# Mutating a minibinder against a stress-response A/B barrel protein

The target is a bacterial stress-response A/B barrel domain-containing protein, possibly a single domain of it. Its site is a largely helical surface bordered by strands and loops, approached here by an 80-residue minibinder.

Target sequence: MVKHIVMFKLKEEFNGKTARENAEEAKARAEQLKDLVPSVEKMEVVCNAPAADGTNYELALICDFQDMAGLDAYQKHPEHVKFGAFISQMRESRACIDYEY

Starting binder: QRFVPSKYNDEESLKAADFMQERLDDAVSKGYSNDEIATILYYLRNAIADKEGVSPEMSRILTNQADDFIDFAMRYLENQ

The predicted pose of the binder on its target:
């Protein structure tokens, strides 16, 4: 199995929305990928808690794939491309770890 | 304003960055929206990383360079 964990730090403001508002919209969009991308075994999408440190990353995707080929197919999938196009306009930083288990 | 590579200076990485710059300039001249341009650039990243004869290590390098280019491109489009 492969665990794919990605976190996004978002612009403080984008299109008249706060980073938190944009993270909630991004969460709703990312949650659709679980059902649209066949190689996704499991996906959790979470936002930084309102009471947490505001300097934390705003959004995380925690995904499971059967193998590295499944992760690769996910990252190249047209629906993932749509999400990438959306989030790339508002992200400041991206951090990622992939591990086998 | 043009993309300035900072991580990878090998010939293939620089060629890939120039190619993406040409596609960005072309898409801007054609009046594509920022969403359309970002989509085009992500598909180009996939094509560059999957080019036949590219090692897994070079594929990762080209992907990382392309991701840096896309971040530059989104800032460029925001400021034009």
């Amino acid at each position: 199995m492969v665990k794919h964990i990605v976190m996004f730090k978002l612009k403080e403001e984008f299109n008249g929305k706060t980073a938190r508002e944009n993270a909630e919209e991004a969460k709703a969009r990312a949650e659709q990928l679980k059902d649209l991308v066949p190689s996704v075994e499991k996906m959790e999408v979470v936002c930084n808690a309102p009471a947490a440190d505001g300097t934390n990353y705003e959004l995380a995707l925690i995904c499971d794939f059967q193998d590295m080929a499944g992760l690769d197919a996910y990252q190249k999938h047209p629906e993932h491309v749509k999400f990438g196009a959306f989030i790339s306009q508002m992200r400041e930083s991206r951090a990622c770890i992939d591990y086998e288990y | 304003q043009r993309f300035v590579p900072s991580k990878y200076n090998d010939e293939e990485s620089l060629k890939a960055a120039d190619f993406m710059q040409e596609r960005l300039d072309d898409a801007v001249s054609k009046g594509y929206s920022n969403d359309e341009i970002a989509t085009i650039l992500y598909y180009l990243r996939n094509a560059i990383a999957d080019k036949e004869g590219v090692s897994p290590e070079m594929s990762r390098i080209l992907t990382n360079q392309a991701d840096d280019f896309i971040d530059f491109a989104m800032r460029y489009l925001e400021n034009q």

All structures and outcomes here come from computation, and no affinity has been measured.

At the start, binder helix 2 lays Y42 across target V81, G84, A85 and S88, with a hydrogen bond to target R91. Binder A38 rests on target A85, and binder N46 and D50 meet target K76. On helix 3, binder D71 and E78 form salt bridges with target R91 and K11, respectively. Each mutant is made from the best binder so far, called the working design.

## 1. A38M+Y42Q

Should A38M+Y42Q be adopted, the target is predicted to be held far more weakly. The mutant has no reliable placement, so only the old contacts offer clues. Methionine may be too large where alanine fits against target A85, and glutamine lacks the ring that covers the target helix from V81 to S88. Either could be responsible, and neither is kept.

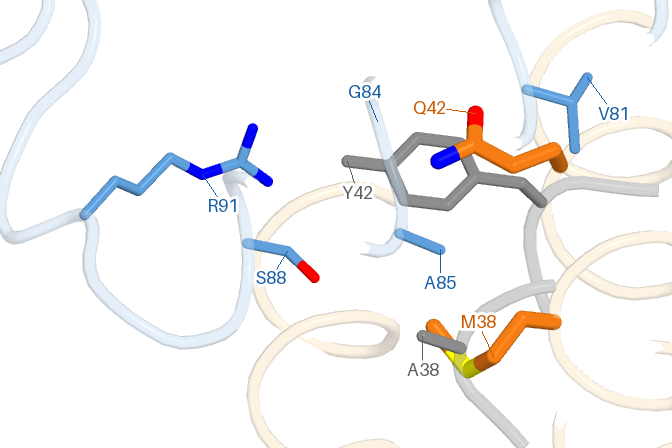
Binder Y42Q and A38M, with old side chains in gray, new ones in orange, and target V81, G84, A85, S88 and R91 in blue. Only one of the repeated predictions is pictured each time, with dashes for its possible hydrogen bonds; the text counts only contacts that most of the models share.

## 2. D35L+Y43K

Once D35L+Y43K is made, the binder is expected to grip more tightly than the working design. On helix 2, position 35 trades a hydrogen bond to target Q89 for packing against target A85 and Q89. Binder K43 only grazes target V81, where tyrosine packed, and binder M74 loses target Q89. Leucine's nonpolar contact plausibly outweighs these losses, though the mutations are not tested separately. Both carry forward.

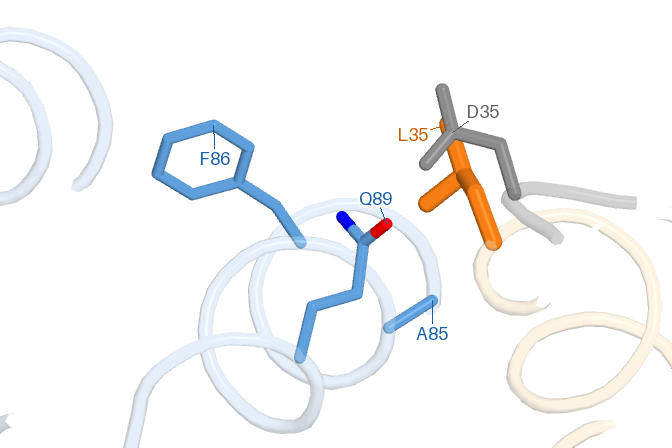
Binder D35L beside target A85, F86 and Q89.

## 3. L35E+M74F

Consider L35E+M74F. It greatly hurts predicted binding. Binder L35 sits against target A85 and Q89, and M74 on helix 3 against target S88, but their replacements yield no trustworthy complex. A charge may be costly where leucine packs, although the bulkier phenylalanine could also contribute. The working design stays.

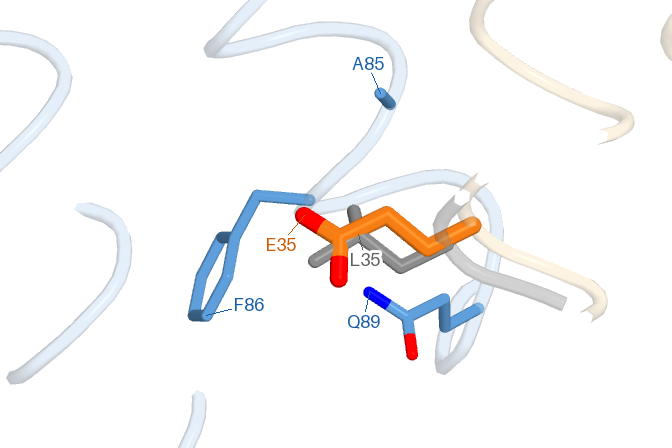
Binder L35E beside target A85, F86 and Q89.

## 4. R60I

Should R60I be adopted, the modelled hold on the target tightens. Arginine on helix 3 has no steady partner, whereas isoleucine nestles against target M68, L71 and D72. Binder P56 also gains target M68 and A69, and binder E57 gains target M68, while binder D50 stops packing against target K76. A compact hydrophobic side chain probably suits this methionine and leucine patch, letting its neighbors settle too. R60I is kept.

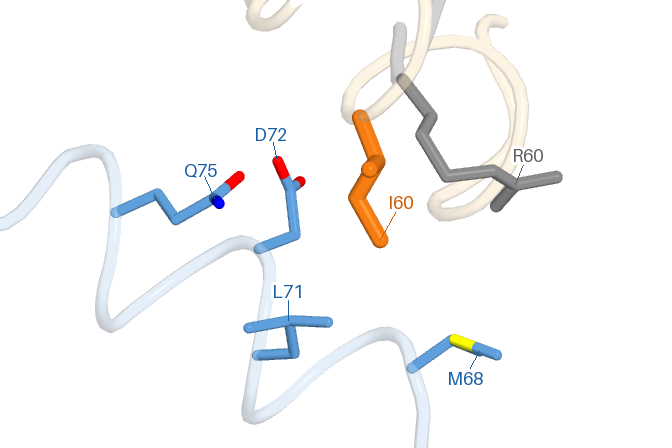
Binder R60I near target M68, L71, D72 and Q75, with the old binder laid onto the new pose.

## 5. N64H

Once N64H is made, the predicted grip is tighter than the working design's. Asparagine and histidine at this helix 3 position both merely brush target Q75 and R94, so the contacts do not explain the gain. N64H carries forward.

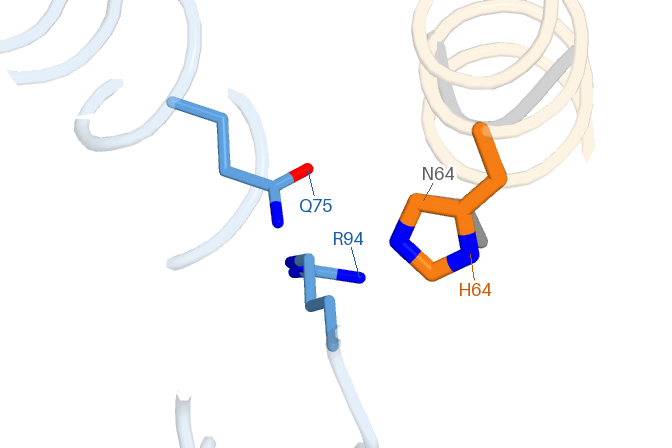
Binder N64H beside target Q75 and R94.

## 6. P5Q

Consider P5Q. It severely hurts computed binding. Binder P5 lies in a loop without lasting target contact, yet the mutant cannot be placed with confidence. Proline restricts the backbone and may support the binder's fold, but the contacts give no answer. P5 stays.

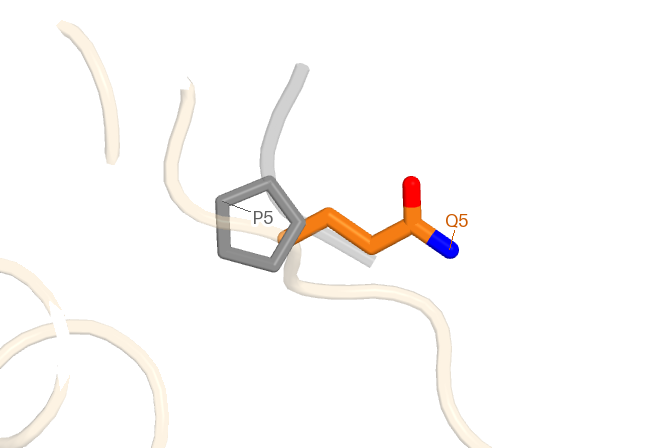
Binder P5Q laid onto the earlier design's pose, with no target residue close enough to draw.

## 7. V54K+M74F

Should V54K+M74F be adopted, a weaker hold is predicted. Binder loop position 54 has no steady target partner before or after. Binder F74 keeps target S88 and adds target Q89, and binder T63 gains target Q75. These added contacts do not account for the decline, and both mutations are dropped.

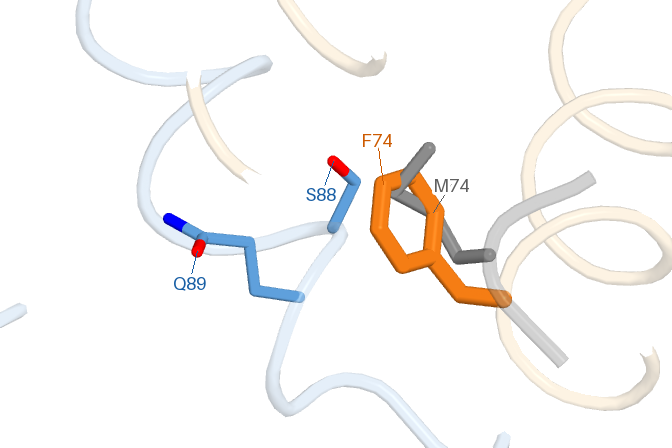
Binder M74F beside target S88 and Q89.

## 8. E12Y+M58Q

Once E12Y+M58Q is made, the binder is expected to grip more tightly. Neither position 12 on helix 1 nor position 58 on helix 3 steadily engages the target in either form. Binder T63 gains packing against target Q75, but mutant 7 shows that contact too, so it is not a sufficient explanation. The effect may be indirect. Both mutations join the working design.

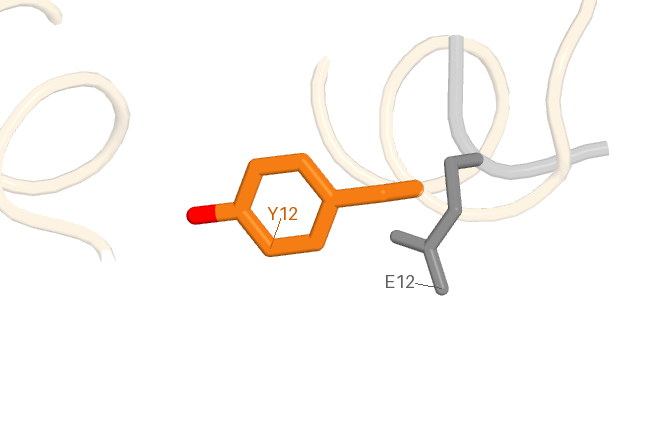
Binder E12Y, with no target residue close enough to draw.

## 9. L35E+E52G+Q58M+I60K

Consider L35E+E52G+Q58M+I60K. It sharply reduces predicted binding. No dependable complex emerges. Charges replace both binder L35, against target A85 and Q89, and binder I60, against target M68, L71 and D72, which probably spoils their packing. Binder positions 52 and 58 have no steady contacts to lose, though glycine could loosen helix 2. The cause cannot be isolated, and the set is discarded.

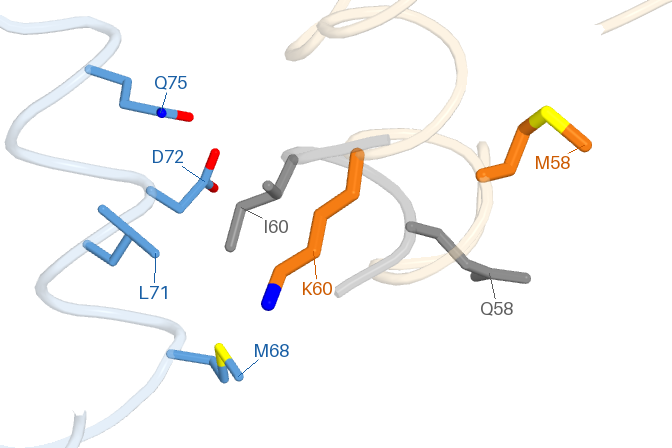
Binder I60K and Q58M laid onto the earlier design's pose, with target M68, L71, D72 and Q75.

## 10. S6P+M74F

Should S6P+M74F be adopted, the computed hold weakens. Binder loop position 6 makes no lasting contact as serine or proline, and binder F74 rests on target S88 just as methionine does. The contacts leave the loss unexplained, and the working design stands.

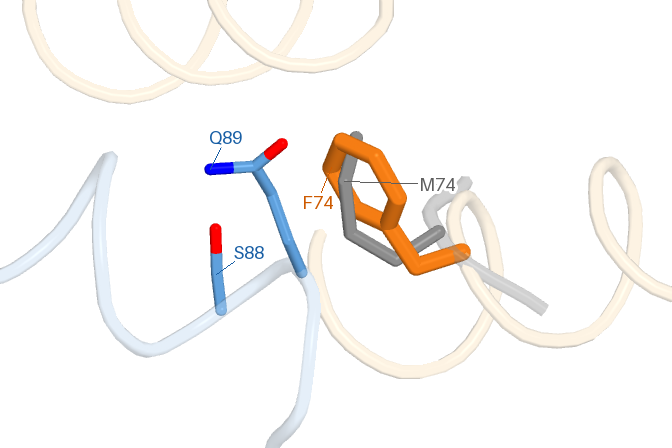
Binder M74F near target S88 and Q89.

## 11. K43E

Once K43E is made, the predicted grip is about as tight as the working design's. Either side chain only skims target V81 from helix 2, suggesting that the sign of the charge matters little here. Binder D67 loses a salt bridge to target R94, and binder R75 a hydrogen bond to the backbone of target E92, without evident net cost. K43 stays.

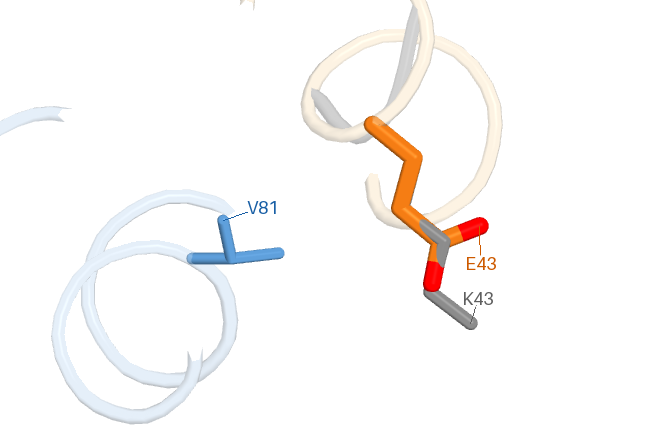
Binder K43E beside target V81.

## 12. N46S+I60T

Consider N46S+I60T. It greatly weakens modelled binding. Binder N46 packs against target K76 and hydrogen-bonds to its backbone, while binder I60 covers target M68, L71 and D72. The mutant finds no convincing placement. Serine may be too short for that hydrogen bond, and threonine, though branched like isoleucine, offers less nonpolar surface. Neither is kept.

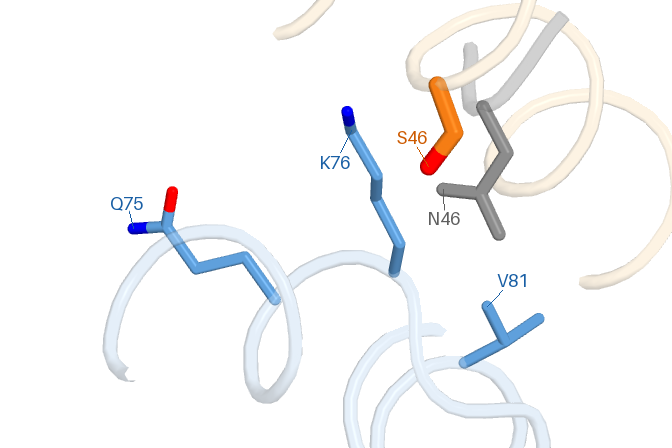
Binder N46S beside target Q75, K76 and V81.

## 13. N34L+M74F

Should N34L+M74F be adopted, the target is predicted to be held about equally tightly. Position 34 on helix 2 hardly reaches target Q89 with either side chain, and binder position 74 remains against target S88. Binder D71 adds packing on target R91, to little apparent effect. The working design is unchanged.

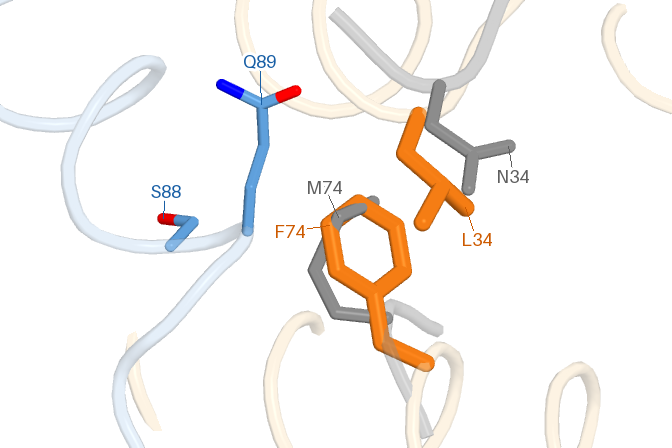
Binder M74F and N34L beside target S88 and Q89.

## 14. L24F+T39D+L41V+M74F

Once L24F+T39D+L41V+M74F is made, the computed grip tightens. Binder positions 24 on helix 1 and 41 on helix 2 still lack steady target contacts. Binder D39 grazes target V81 and A85 as threonine does, and binder F74 keeps target S88. Repacking within the binder is possible, but the contacts neither explain the gain nor single out a mutation. All four carry forward.

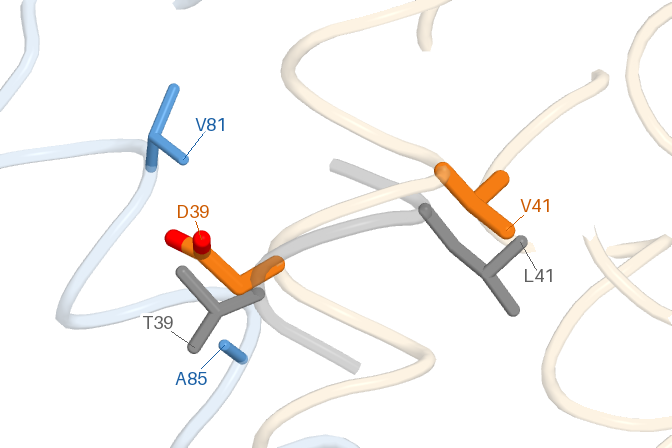
Binder T39D and L41V with target V81 and A85.

## 15. D50G+I60M

Consider D50G+I60M. It badly hurts predicted binding, leaving no reliable bound arrangement. Glycine removes the salt bridge from binder D50 to target K76 and may destabilize helix 2. Methionine is hydrophobic, but being longer and more flexible than isoleucine, it may fit target M68, L71 and D72 less well. Their effects cannot be separated, and both are dropped.

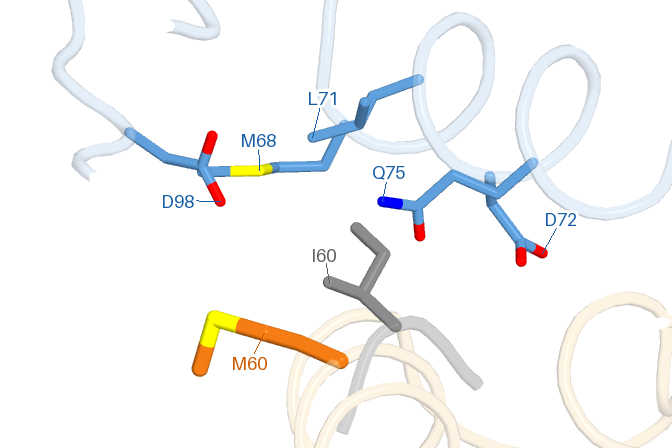
Binder I60M laid onto the earlier design's pose, with target M68, L71, D72, Q75 and D98.

## 16. R45F+I60N+H64Q+E78K

Should R45F+I60N+H64Q+E78K be adopted, a far weaker hold is expected. Binder F45 loses arginine's packing against target K76, and binder N46 loses its hydrogen bond there. Polar N60 only brushes target M68, D72 and Q75, in place of isoleucine's close fit. Binder H64 by now hydrogen-bonds to target R94 and rests against target C96, whereas glutamine just skims target Q75 and D98. E78K breaks the salt bridge to target K11 by matching its charge. These losses probably add up, and the mutant is set aside.

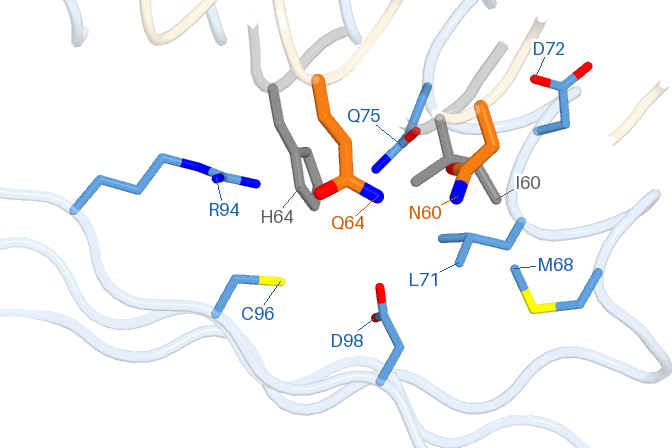
Binder I60N and H64Q with target M68, L71, D72, Q75, R94, C96 and D98.

## The final design

Mutant 14 is the best overall, carrying E12Y+L24F+D35L+T39D+L41V+Y43K+M58Q+R60I+N64H+M74F. Its interface is modelled with confidence, and it is predicted to bind far better than the start.

Final binder: QRFVPSKYNDEYSLKAADFMQERFDDAVSKGYSNLEIADIVYKLRNAIADKEGVSPEQSIILTHQADDFIDFAFRYLENQ

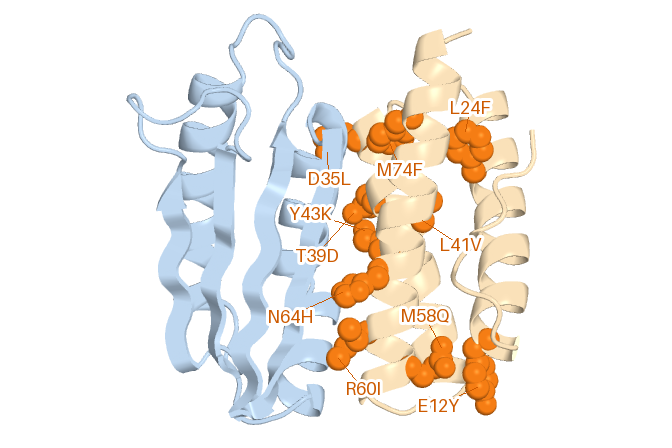
The final complex, with the target in pale blue, the binder in pale orange and side chains that differ from the start as orange spheres.

## What this target wants

The predictions favor hydrophobic packing on both target helices at the site. The clearest case is isoleucine at binder position 60, against target M68, L71 and D72, with binder P56 and E57 alongside. On the other target helix, they favor binder L35, a small A38 and an aromatic Y42 around target A85, though that evidence comes from combined mutations.

Polar contacts surround this packing. Binder R45, N46 and D50 gather on target K76, and binder H64 meets target R94 and C96. The binder's acidic D67, D71 and E78 pair with target R94, R91 and K11, respectively, although the D67 bridge appears dispensable. Binder position 43 accepts either charge, and phenylalanine at 74 shows no consistent benefit.

The predictions disfavor an acid at binder position 35 and every tested replacement of I60, even methionine, although each comes with other mutations. They also favor retaining binder P5, whose mutation alone is very costly despite its lack of a steady target contact.